The target was a YecA family protein from Pseudoalteromonas.

Target sequence: MIEFNQADKLALANWLASDEMNKVAMPLAQLEGFLFALVAAPSPIIEDVWVSQALGEKSAELADDKLFALMAFHNDVSEQVFEHGYNLPSRIEIVSPNSANLASNSELHLWAHGFALGIAHYIEPIVSSTQLNSELSEALGMALGYLCFFADLSNDANLCGDVLELITSFAEGYAELIEACVLDAGLVVDEDDGDFA

Starting minibinder sequence: SGLSSSEVVKEVVEEMKELAEELMEEGASPEEIEEELDEVIEDFVEEYPDDFSPLELVFMVIIFKPAKESLILKVEAAQ

A model of the two together, with the target as the first chain:
Amino acid sequence: MIEFNQADKLALANWLASDEMNKVAMPLAQLEGFLFALVAAPSPIIEDVWVSQALGEKSAELADDKLFALMAFHNDVSEQVFEHGYNLPSRIEIVSPNSANLASNSELHLWAHGFALGIAHYIEPIVSSTQLNSELSEALGMALGYLCFFADLSNDANLCGDVLELITSFAEGYAELIEACVLDAGLVVDEDDGDFA
Amino acid sequence: SGLSSSEVVKEVVEEMKELAEELMEEGASPEEIEEELDEVIEDFVEEYPDDFSPLELVFMVIIFKPAKESLILKVEAAQ
């Protein structure tokens, strides 16, 4: 089996940051947060949709080797979430002091921004469900609050420490929480083929 | 005590959903709909309930934004 290794990840990051791509494409940390959100979706998000969101107008000119790299990265994120246990500090850089993570070039900010973009594909019907029990509603609100906090640079920097204390735990538990919320809310899982390996 | 923060989030998101649906039927653009949904969020922030802690209020507002984006994606897909 061919693995997506650190050299592949670096090559993808450099391409996304290249002069050709950087005005329209998500940086790698943002793409990781985006894909982290998408792999937890109740129904797979169609490849054409998320690739075009990740690359903007450049998705129309995508070479096959670049599409393969994006699919391999998507599978890498999925394996971390479902097979290994997602460990946020091992995936993106979290810096000191805590408030430095509220900066436009911070990997945690970028990750949280990507996460927020990704959950937009599925989150409204879950959050607004009248059938979702109060314990799961509260847990969902906490998870979304912790995981999205760094996406908005205007958030109160005095809260960064409190958020960082639990954000890793909420990232690790997110996909299982979404699954529980979807089942409790009675939402139908779509059987579309959204994942490509 | 009163409504929990999760119940308030559900009510505000439902308000945004109903407004988006009404504006779609009136032929509003996604940009016009987003502007009206932003006003719902801004009104909440300006009048936020005294029953919640500062952290609860921040988390509620944080949730409103991606929920709004969910609605805008649905509006764009319908057009």
């Amino acid at each position: 089996m061919i693995e997506f290794n650190q050299a592949d990840k670096l090559a993808l990051a450099n391409w996304l940051a290249s002069d050709e791509m950087n005005k329209v494409a998500m940086p790698l940390a943002q793409l990781e947060g985006f894909l982290f959100a998408l792999v937890a979706a109740p129904s797979p998000i169609i490849e054409d949709v998320w690739v075009s969101q990740a690359l903007g107008e450049k998705s129309a000119e995508l070479a096959d080797d670049k599409l393969f790299a994006l699919m391999a990265f998507h599978n890498d994120v999925s394996e971390q979430v479902f097979e290994h246990g997602y460990n946020l500090p091992s995936r993106i850089e979290i810096v000191s002091p805590n408030s430095a993570n509220l900066a436009s070039n911070s990997e945690l900010h970028l990750w949280a921004h990507g996460f927020a973009l990704g959950i937009a594909h599925y989150i409204e019907p879950i959050v607004s469900s009248t059938q979702l029990n109060s314990e799961l509603s509260e847990a969902l609100g906490m998870a979304l609050g912790y995981l999205c906090f760094f996406a908005d640079l205007s958030n109160d920097a005095n809260l960064c420490g409190d958020v960082l204390e639990l954000i890793t735990s909420f990232a690790e538990g997110y996909a299982e929480l979404i699954e529980a919320c979807v089942l409790d809310a009675g939402l139908v899982v779509d059987e579309d083929d959204g994942d490509f390996a | 005590s009163g409504l929990s923060s999760s119940e308030v989030v559900k009510e505000v998101v439902e308000e945004m959903k109903e407004l988006a649906e009404e504006l779609m039927e009136e032929g509003a653009s996604p940009e016009e709909i987003e502007e009206e949904l932003d006003e719902v969020i801004e009104d909440f922030v300006e009048e936020y309930p005294d029953d919640f802690s500062p952290l609860e209020l921040v988390f509620m507002v944080i949730i409103f934004k991606p929920a709004k984006e969910s609605l805008i994606l649905k509006v764009e897909a319908a057009q």

All structures and outcomes described here were predicted computationally, not measured.

The first variant replaced binder Val13 with Leu, and its predicted engagement with the target faded sharply. Val13, in helix 1, had rested against target Glu124 and Ser128, whereas the variant could not be placed reliably. The longer side chain may have been too bulky there.

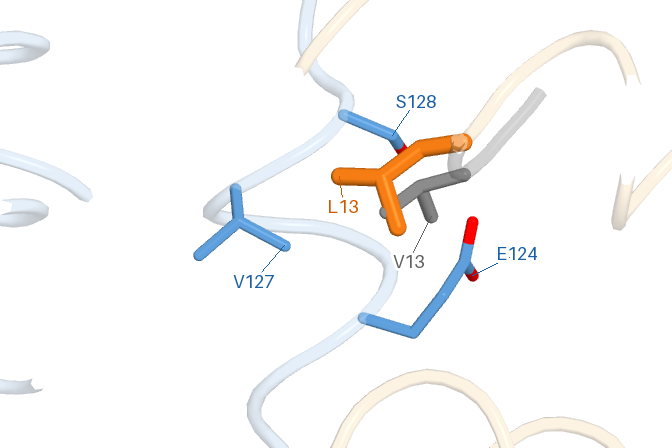
Val13 to Leu, with the old side chain gray, the new one orange, and target Glu124, Val127 and Ser128 blue. Only one of the repeated predictions is pictured each time, with dashes for its possible hydrogen bonds; the discussion ignores those that don't recur across predictions.

Together, Glu14 to Lys and Glu69 to Gln pushed predicted binding upward. Binder position 14, in helix 1, made no lasting contact before or after, and position 69, in helix 3, only grazed target Ala120 throughout. Removing negative charge may have suited the acidic target, but the contacts did not explain the gain. This became the best design so far.

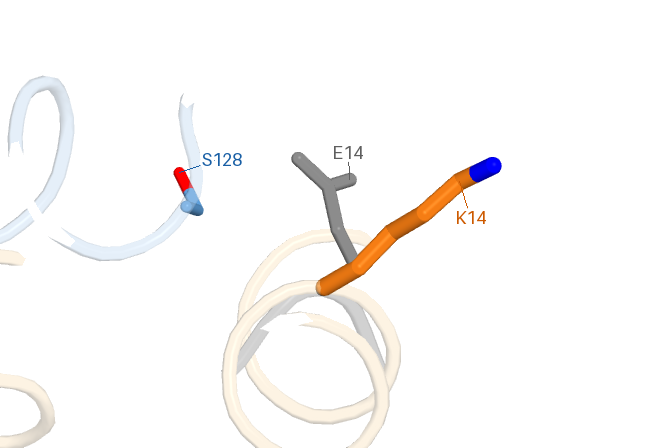
Glu14 to Lys, shown with target Ser128.

With Ser6 to Arg and Ser70 to Pro, the binder was expected to bind far less avidly. Binder Ser6 had touched target Ser137, and Ser70 had hydrogen-bonded to the backbone of target Ala120 and Glu124. No dependable complex emerged. Proline lacks the hydroxyl and could have distorted helix 3, although the bulky arginine may also have contributed.

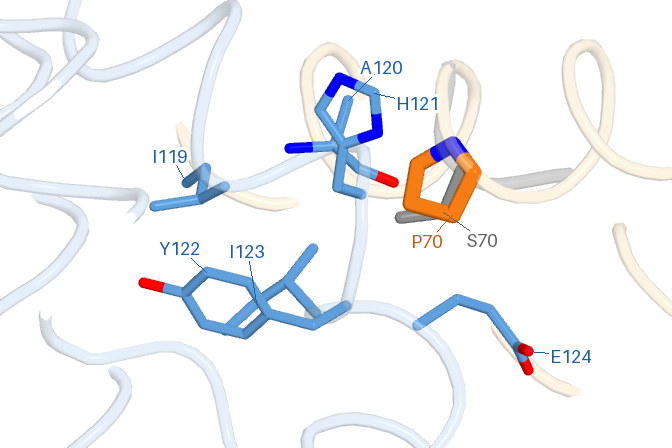
Ser70 to Pro, overlaid on the earlier pose beside target Ala120 and Glu124.

The Phe59 to Tyr variant's modelled engagement fell steeply. In helix 3, binder Phe59 had lain against target Met142, Gly145 and Tyr146, and tyrosine lost the Met142 contact. Its added hydroxyl was probably ill suited to this largely nonpolar patch.

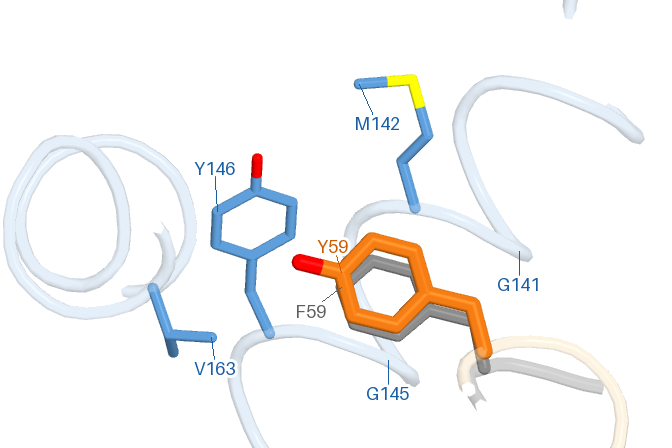
Phe59 to Tyr, with target Met142, Gly145 and Tyr146.

Glu11 to Leu moved computed binding upward. Neither side chain at this helix 1 position steadily touched the target, but binder Glu21, Met24 and Lys74 gained contacts with target Phe196. The benefit therefore seemed indirect, perhaps through reduced negative charge or a small shift in packing. The replacement was carried forward.

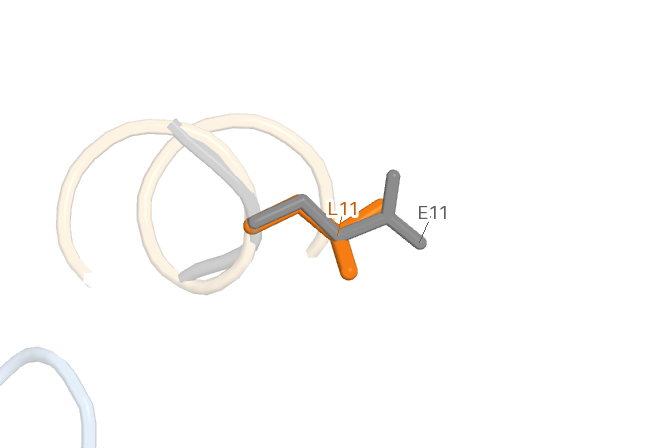
Glu11 to Leu, with no target residue near enough to be drawn.

With Pro66 to Leu, the binder was predicted to hold the target much less tightly. Binder Pro66, in helix 3, had met target Ile119, whereas leucine met Ala116 and Ala151 with the binder docked differently. Leucine normally suits a helix better than proline, but the rearrangement may have outweighed that advantage.

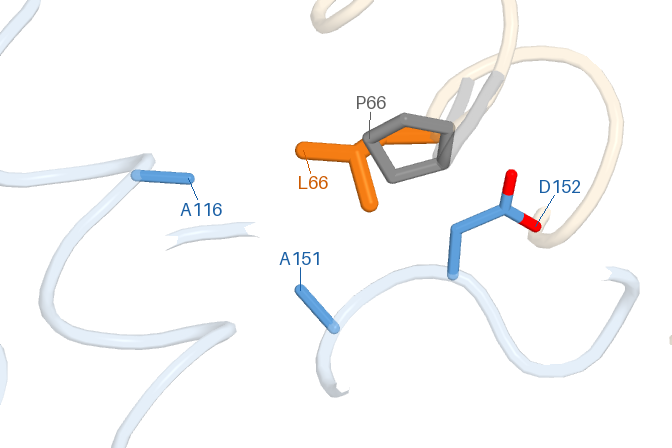
Pro66 to Leu, with the old binder overlaid on the new pose near target Ala116, Ala151 and Asp152.

For the variant combining Val13 to Leu, Val58 to Pro and Ile62 to Leu, predicted engagement dropped greatly. Binder Val58 and Ile62 had covered target Phe149, with Ile62 also reaching Cys148, and the new arrangement was uncertain. Proline could have disrupted helix 3, but Leu13 had already been damaging alone.

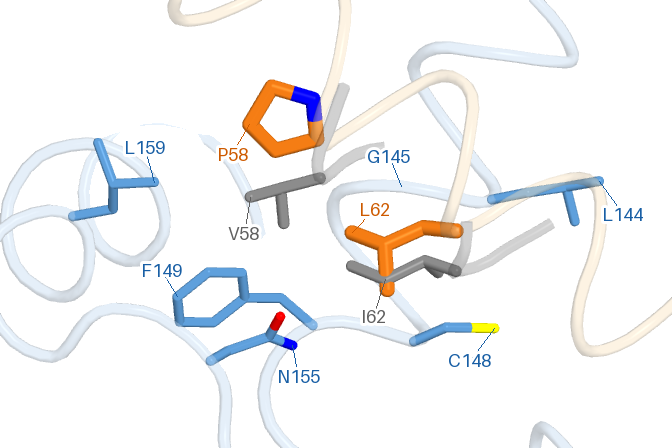
Ile62 to Leu and Val58 to Pro, with target Cys148, Phe149 and Leu159.

Met24 to Phe, Ala67 to Asn and Leu71 to Arg jointly drove predicted binding far downward. Binder Met24 and Leu71 had touched target Phe196, Leu71 had also met Glu124, and binder Ala67 had skimmed target Ile123 and Glu124. The variant found no reliable placement, possibly because of added bulk and polarity, and no single replacement could be blamed.

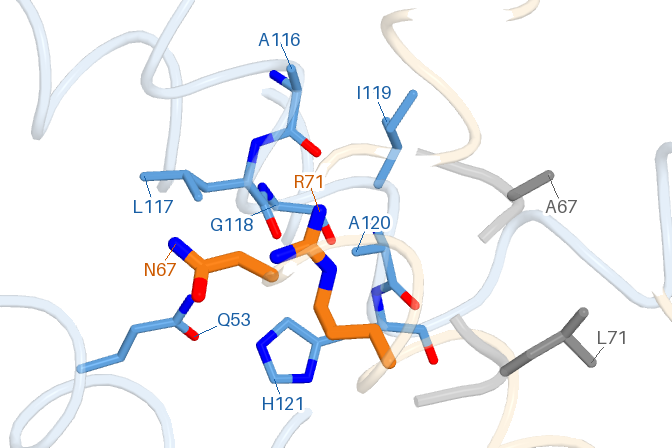
Leu71 to Arg and Ala67 to Asn, overlaid on the earlier pose with target residues including Ile119, Ala120 and His121.

With Lys10 to Tyr and Lys17 to Tyr, expected binding was much weaker. In helix 1, binder Lys10 had hydrogen-bonded to the backbone of target Ser129 and Leu132, while Lys17 had lain against target Asp195. The variant's position was unresolved. Rigid, neutral rings presumably substituted poorly for flexible, positive side chains at these polar sites.

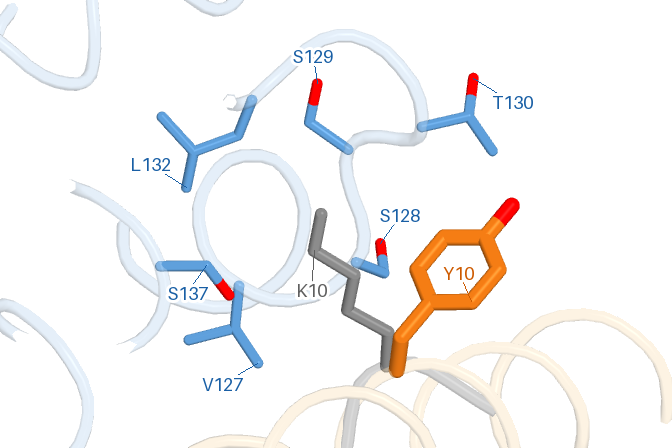
Lys10 to Tyr, overlaid on the earlier pose near target Ser129, Leu132 and Ser137.

The variant pairing Phe59 to Tyr with Lys74 to His lost much of its predicted engagement. Binder Lys74 had formed salt bridges with target Glu124 and Asp195, which a shorter, mostly neutral histidine would struggle to keep. No trustworthy complex was obtained, and Tyr59 alone might have accounted for the loss.

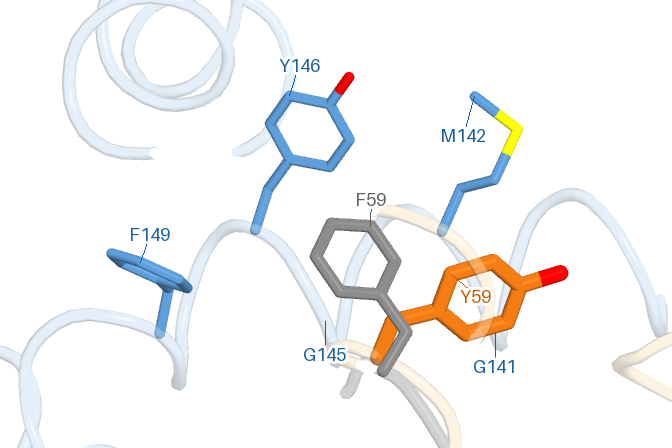
Phe59 to Tyr, with target Gly145, Tyr146 and Phe149.

Ala67 to Val left computed binding essentially where it was. Valine pressed against target Glu124 and Val127, but binder Val13 lost its contact with Glu124, and binder Ser70 its hydrogen bond to that residue's backbone. Gains and losses apparently cancelled, and the replacement was not kept.

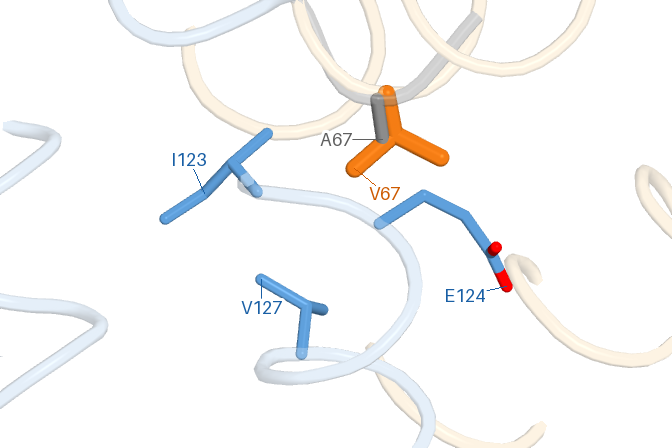
Ala67 to Val, with target Ile123, Glu124 and Val127.

With Phe59 to Ser and Leu71 to Arg, the binder was modelled as binding far less avidly. Its Phe59 had covered target Gly145 and Tyr146, and its Leu71 had met Glu124 and Phe196. The variant had no clear docking position, plausibly because both replacements took hydrophobic surface from helix 3.

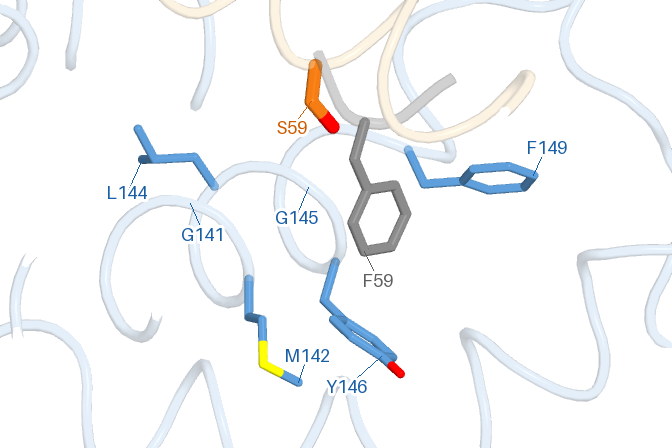
Phe59 to Ser, overlaid on the earlier pose with target Met142, Gly145 and Tyr146.

In the variant carrying Ser1 to Asn, Phe64 to Leu and Pro66 to Leu, predicted engagement intensified. Binder Leu66 kept proline's contact with target Ile119 and added Ala116, Leu144 and Cys148, apparently filling a hydrophobic patch. Binder positions 1 and 64 had no persistent target contact before or after. Because Leu66 alone had been strongly unfavorable, one or both companions probably helped accommodate it. All three entered the best design so far.

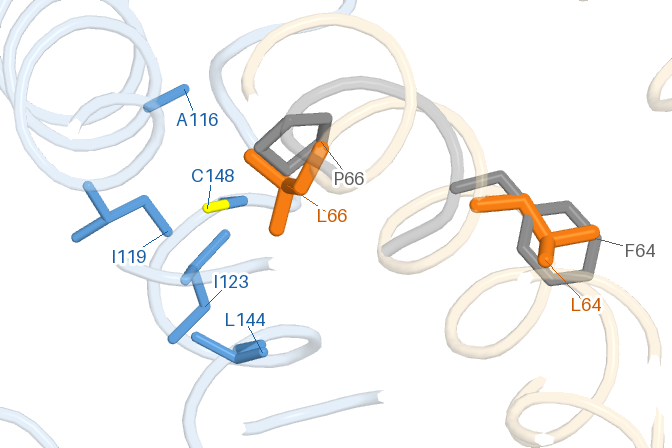
Pro66 to Leu and Phe64 to Leu, with target Ala116, Ile119, Leu144 and Cys148.

Leu55 to Phe, Ile62 to Ala and Leu66 to Met sent predicted binding steeply downward. Binder Phe55 kept target Leu159 and added Val163, but binder Val58 lost Leu159. Ala62 gave up target Gly145 and Phe149 and only brushed Cys148, while Met66 lost target Ala116 and Leu144. Thinner central packing probably outweighed the added contact.

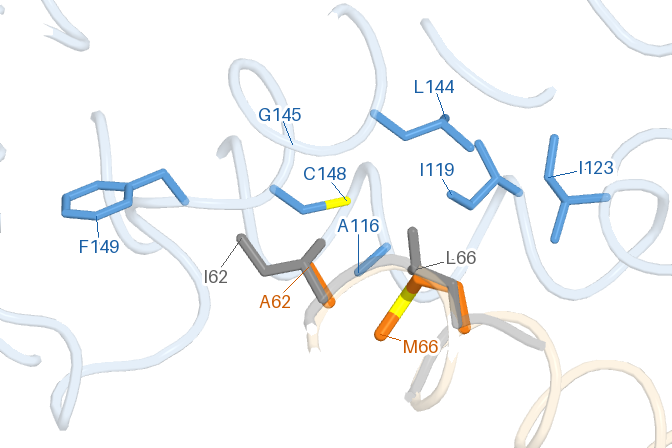
Leu66 to Met and Ile62 to Ala, with target Ile119, Leu144, Cys148 and Phe149.

With Lys14 to Glu and Gln69 to Glu, the binder was expected to bind about as before. Its position 14 still lacked a stable contact, and position 69 still grazed target Ala120. Reversing the earlier pair thus suggested that these charges mattered little in this background. Lys14 and Gln69 were retained.

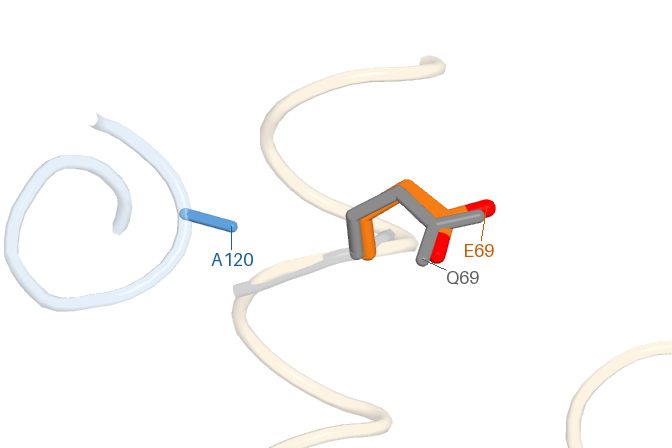
Gln69 to Glu, with target Ala120.

The Val13 to Gln variant's computed engagement weakened greatly. Valine had sat against target Ser128, whereas glutamine made no consistent contact and the binder docked differently. Together with the leucine result, this suggested that the position required a compact side chain.

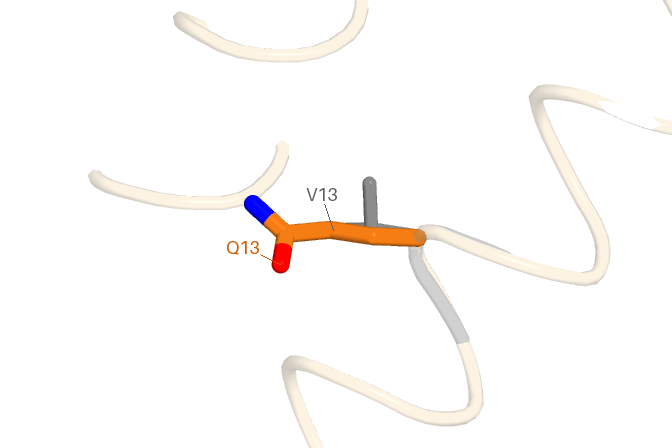
Val13 to Gln, with the old binder overlaid on the new pose and no target residue near enough to be drawn.

Lys10 to Ile, Leu66 to His and Leu73 to Asn pushed modelled binding far downward. Isoleucine could not reproduce binder Lys10's hydrogen bonds to target Ser129, Leu132 and Ser137. Polar side chains also replaced the leucines that had covered the target's Ile119 patch and its Ala120 and His121. The complex was uncertain, and any of these changes could have contributed.

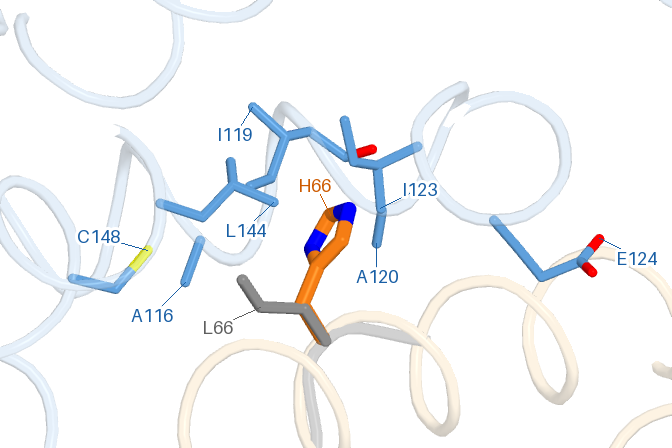
Leu66 to His, overlaid on the earlier pose with target Ala116, Ile119, Leu144 and Cys148.

With Lys65 to Ala and Ser70 to Ala, the binder was predicted to bind less avidly. Its position 65 lost the salt bridge to target Asp152. Ala70 still touched target Ala120 and Glu124 but lacked serine's hydrogen bonds to their backbone. These polar interactions therefore appeared useful, although their contributions were not separated.

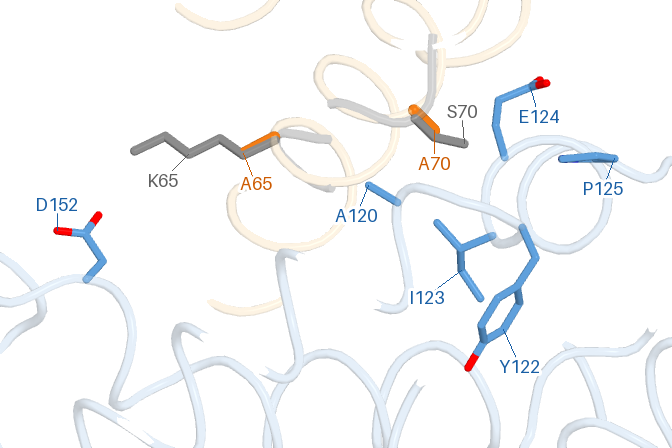
Ser70 to Ala and Lys65 to Ala, with target Ala120, Glu124 and Asp152.

The best design overall carried Ser1 to Asn, Glu11 to Leu, Glu14 to Lys, Phe64 to Leu, Pro66 to Leu and Glu69 to Gln. Its predicted binding was far better than the starting design's, and its interface was modelled with confidence.

Final sequence: NGLSSSEVVKLVVKEMKELAEELMEEGASPEEIEEELDEVIEDFVEEYPDDFSPLELVFMVIILKLAKQSLILKVEAAQ

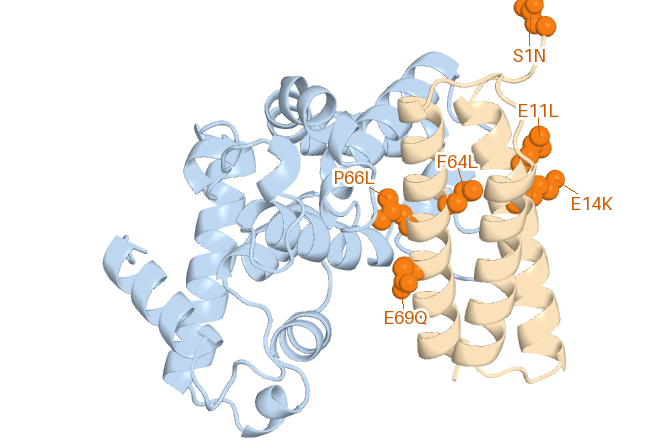
The whole final complex, with the target pale blue, the binder pale orange and side chains differing from the start as orange spheres.

Overall, the predictions favored a hydrophobic face on binder helix 3. Its Leu55 and Val58 covered target Leu159, its Phe59 lay on Met142, Gly145 and Tyr146, its Ile62 met Cys148 and Phe149, and its Ile63 met Val127, Gly141 and Leu144. Binder Leu66 filled the patch around target Ile119, but helped only alongside Asn1 and Leu64, while Leu71 and Leu73 extended the binder's face. Around this core, the models favored compact Val13 against target Ser128, Lys10 and Ser70 as hydrogen-bond donors to the target backbone, and positive Lys65 opposite target Asp152. They disfavored longer side chains at binder position 13 and tyrosine at 59. On the weaker evidence of combined replacements, they also disfavored new prolines in helix 3, smaller or polar residues in its hydrophobic face, and removal of the flanking polar interactions.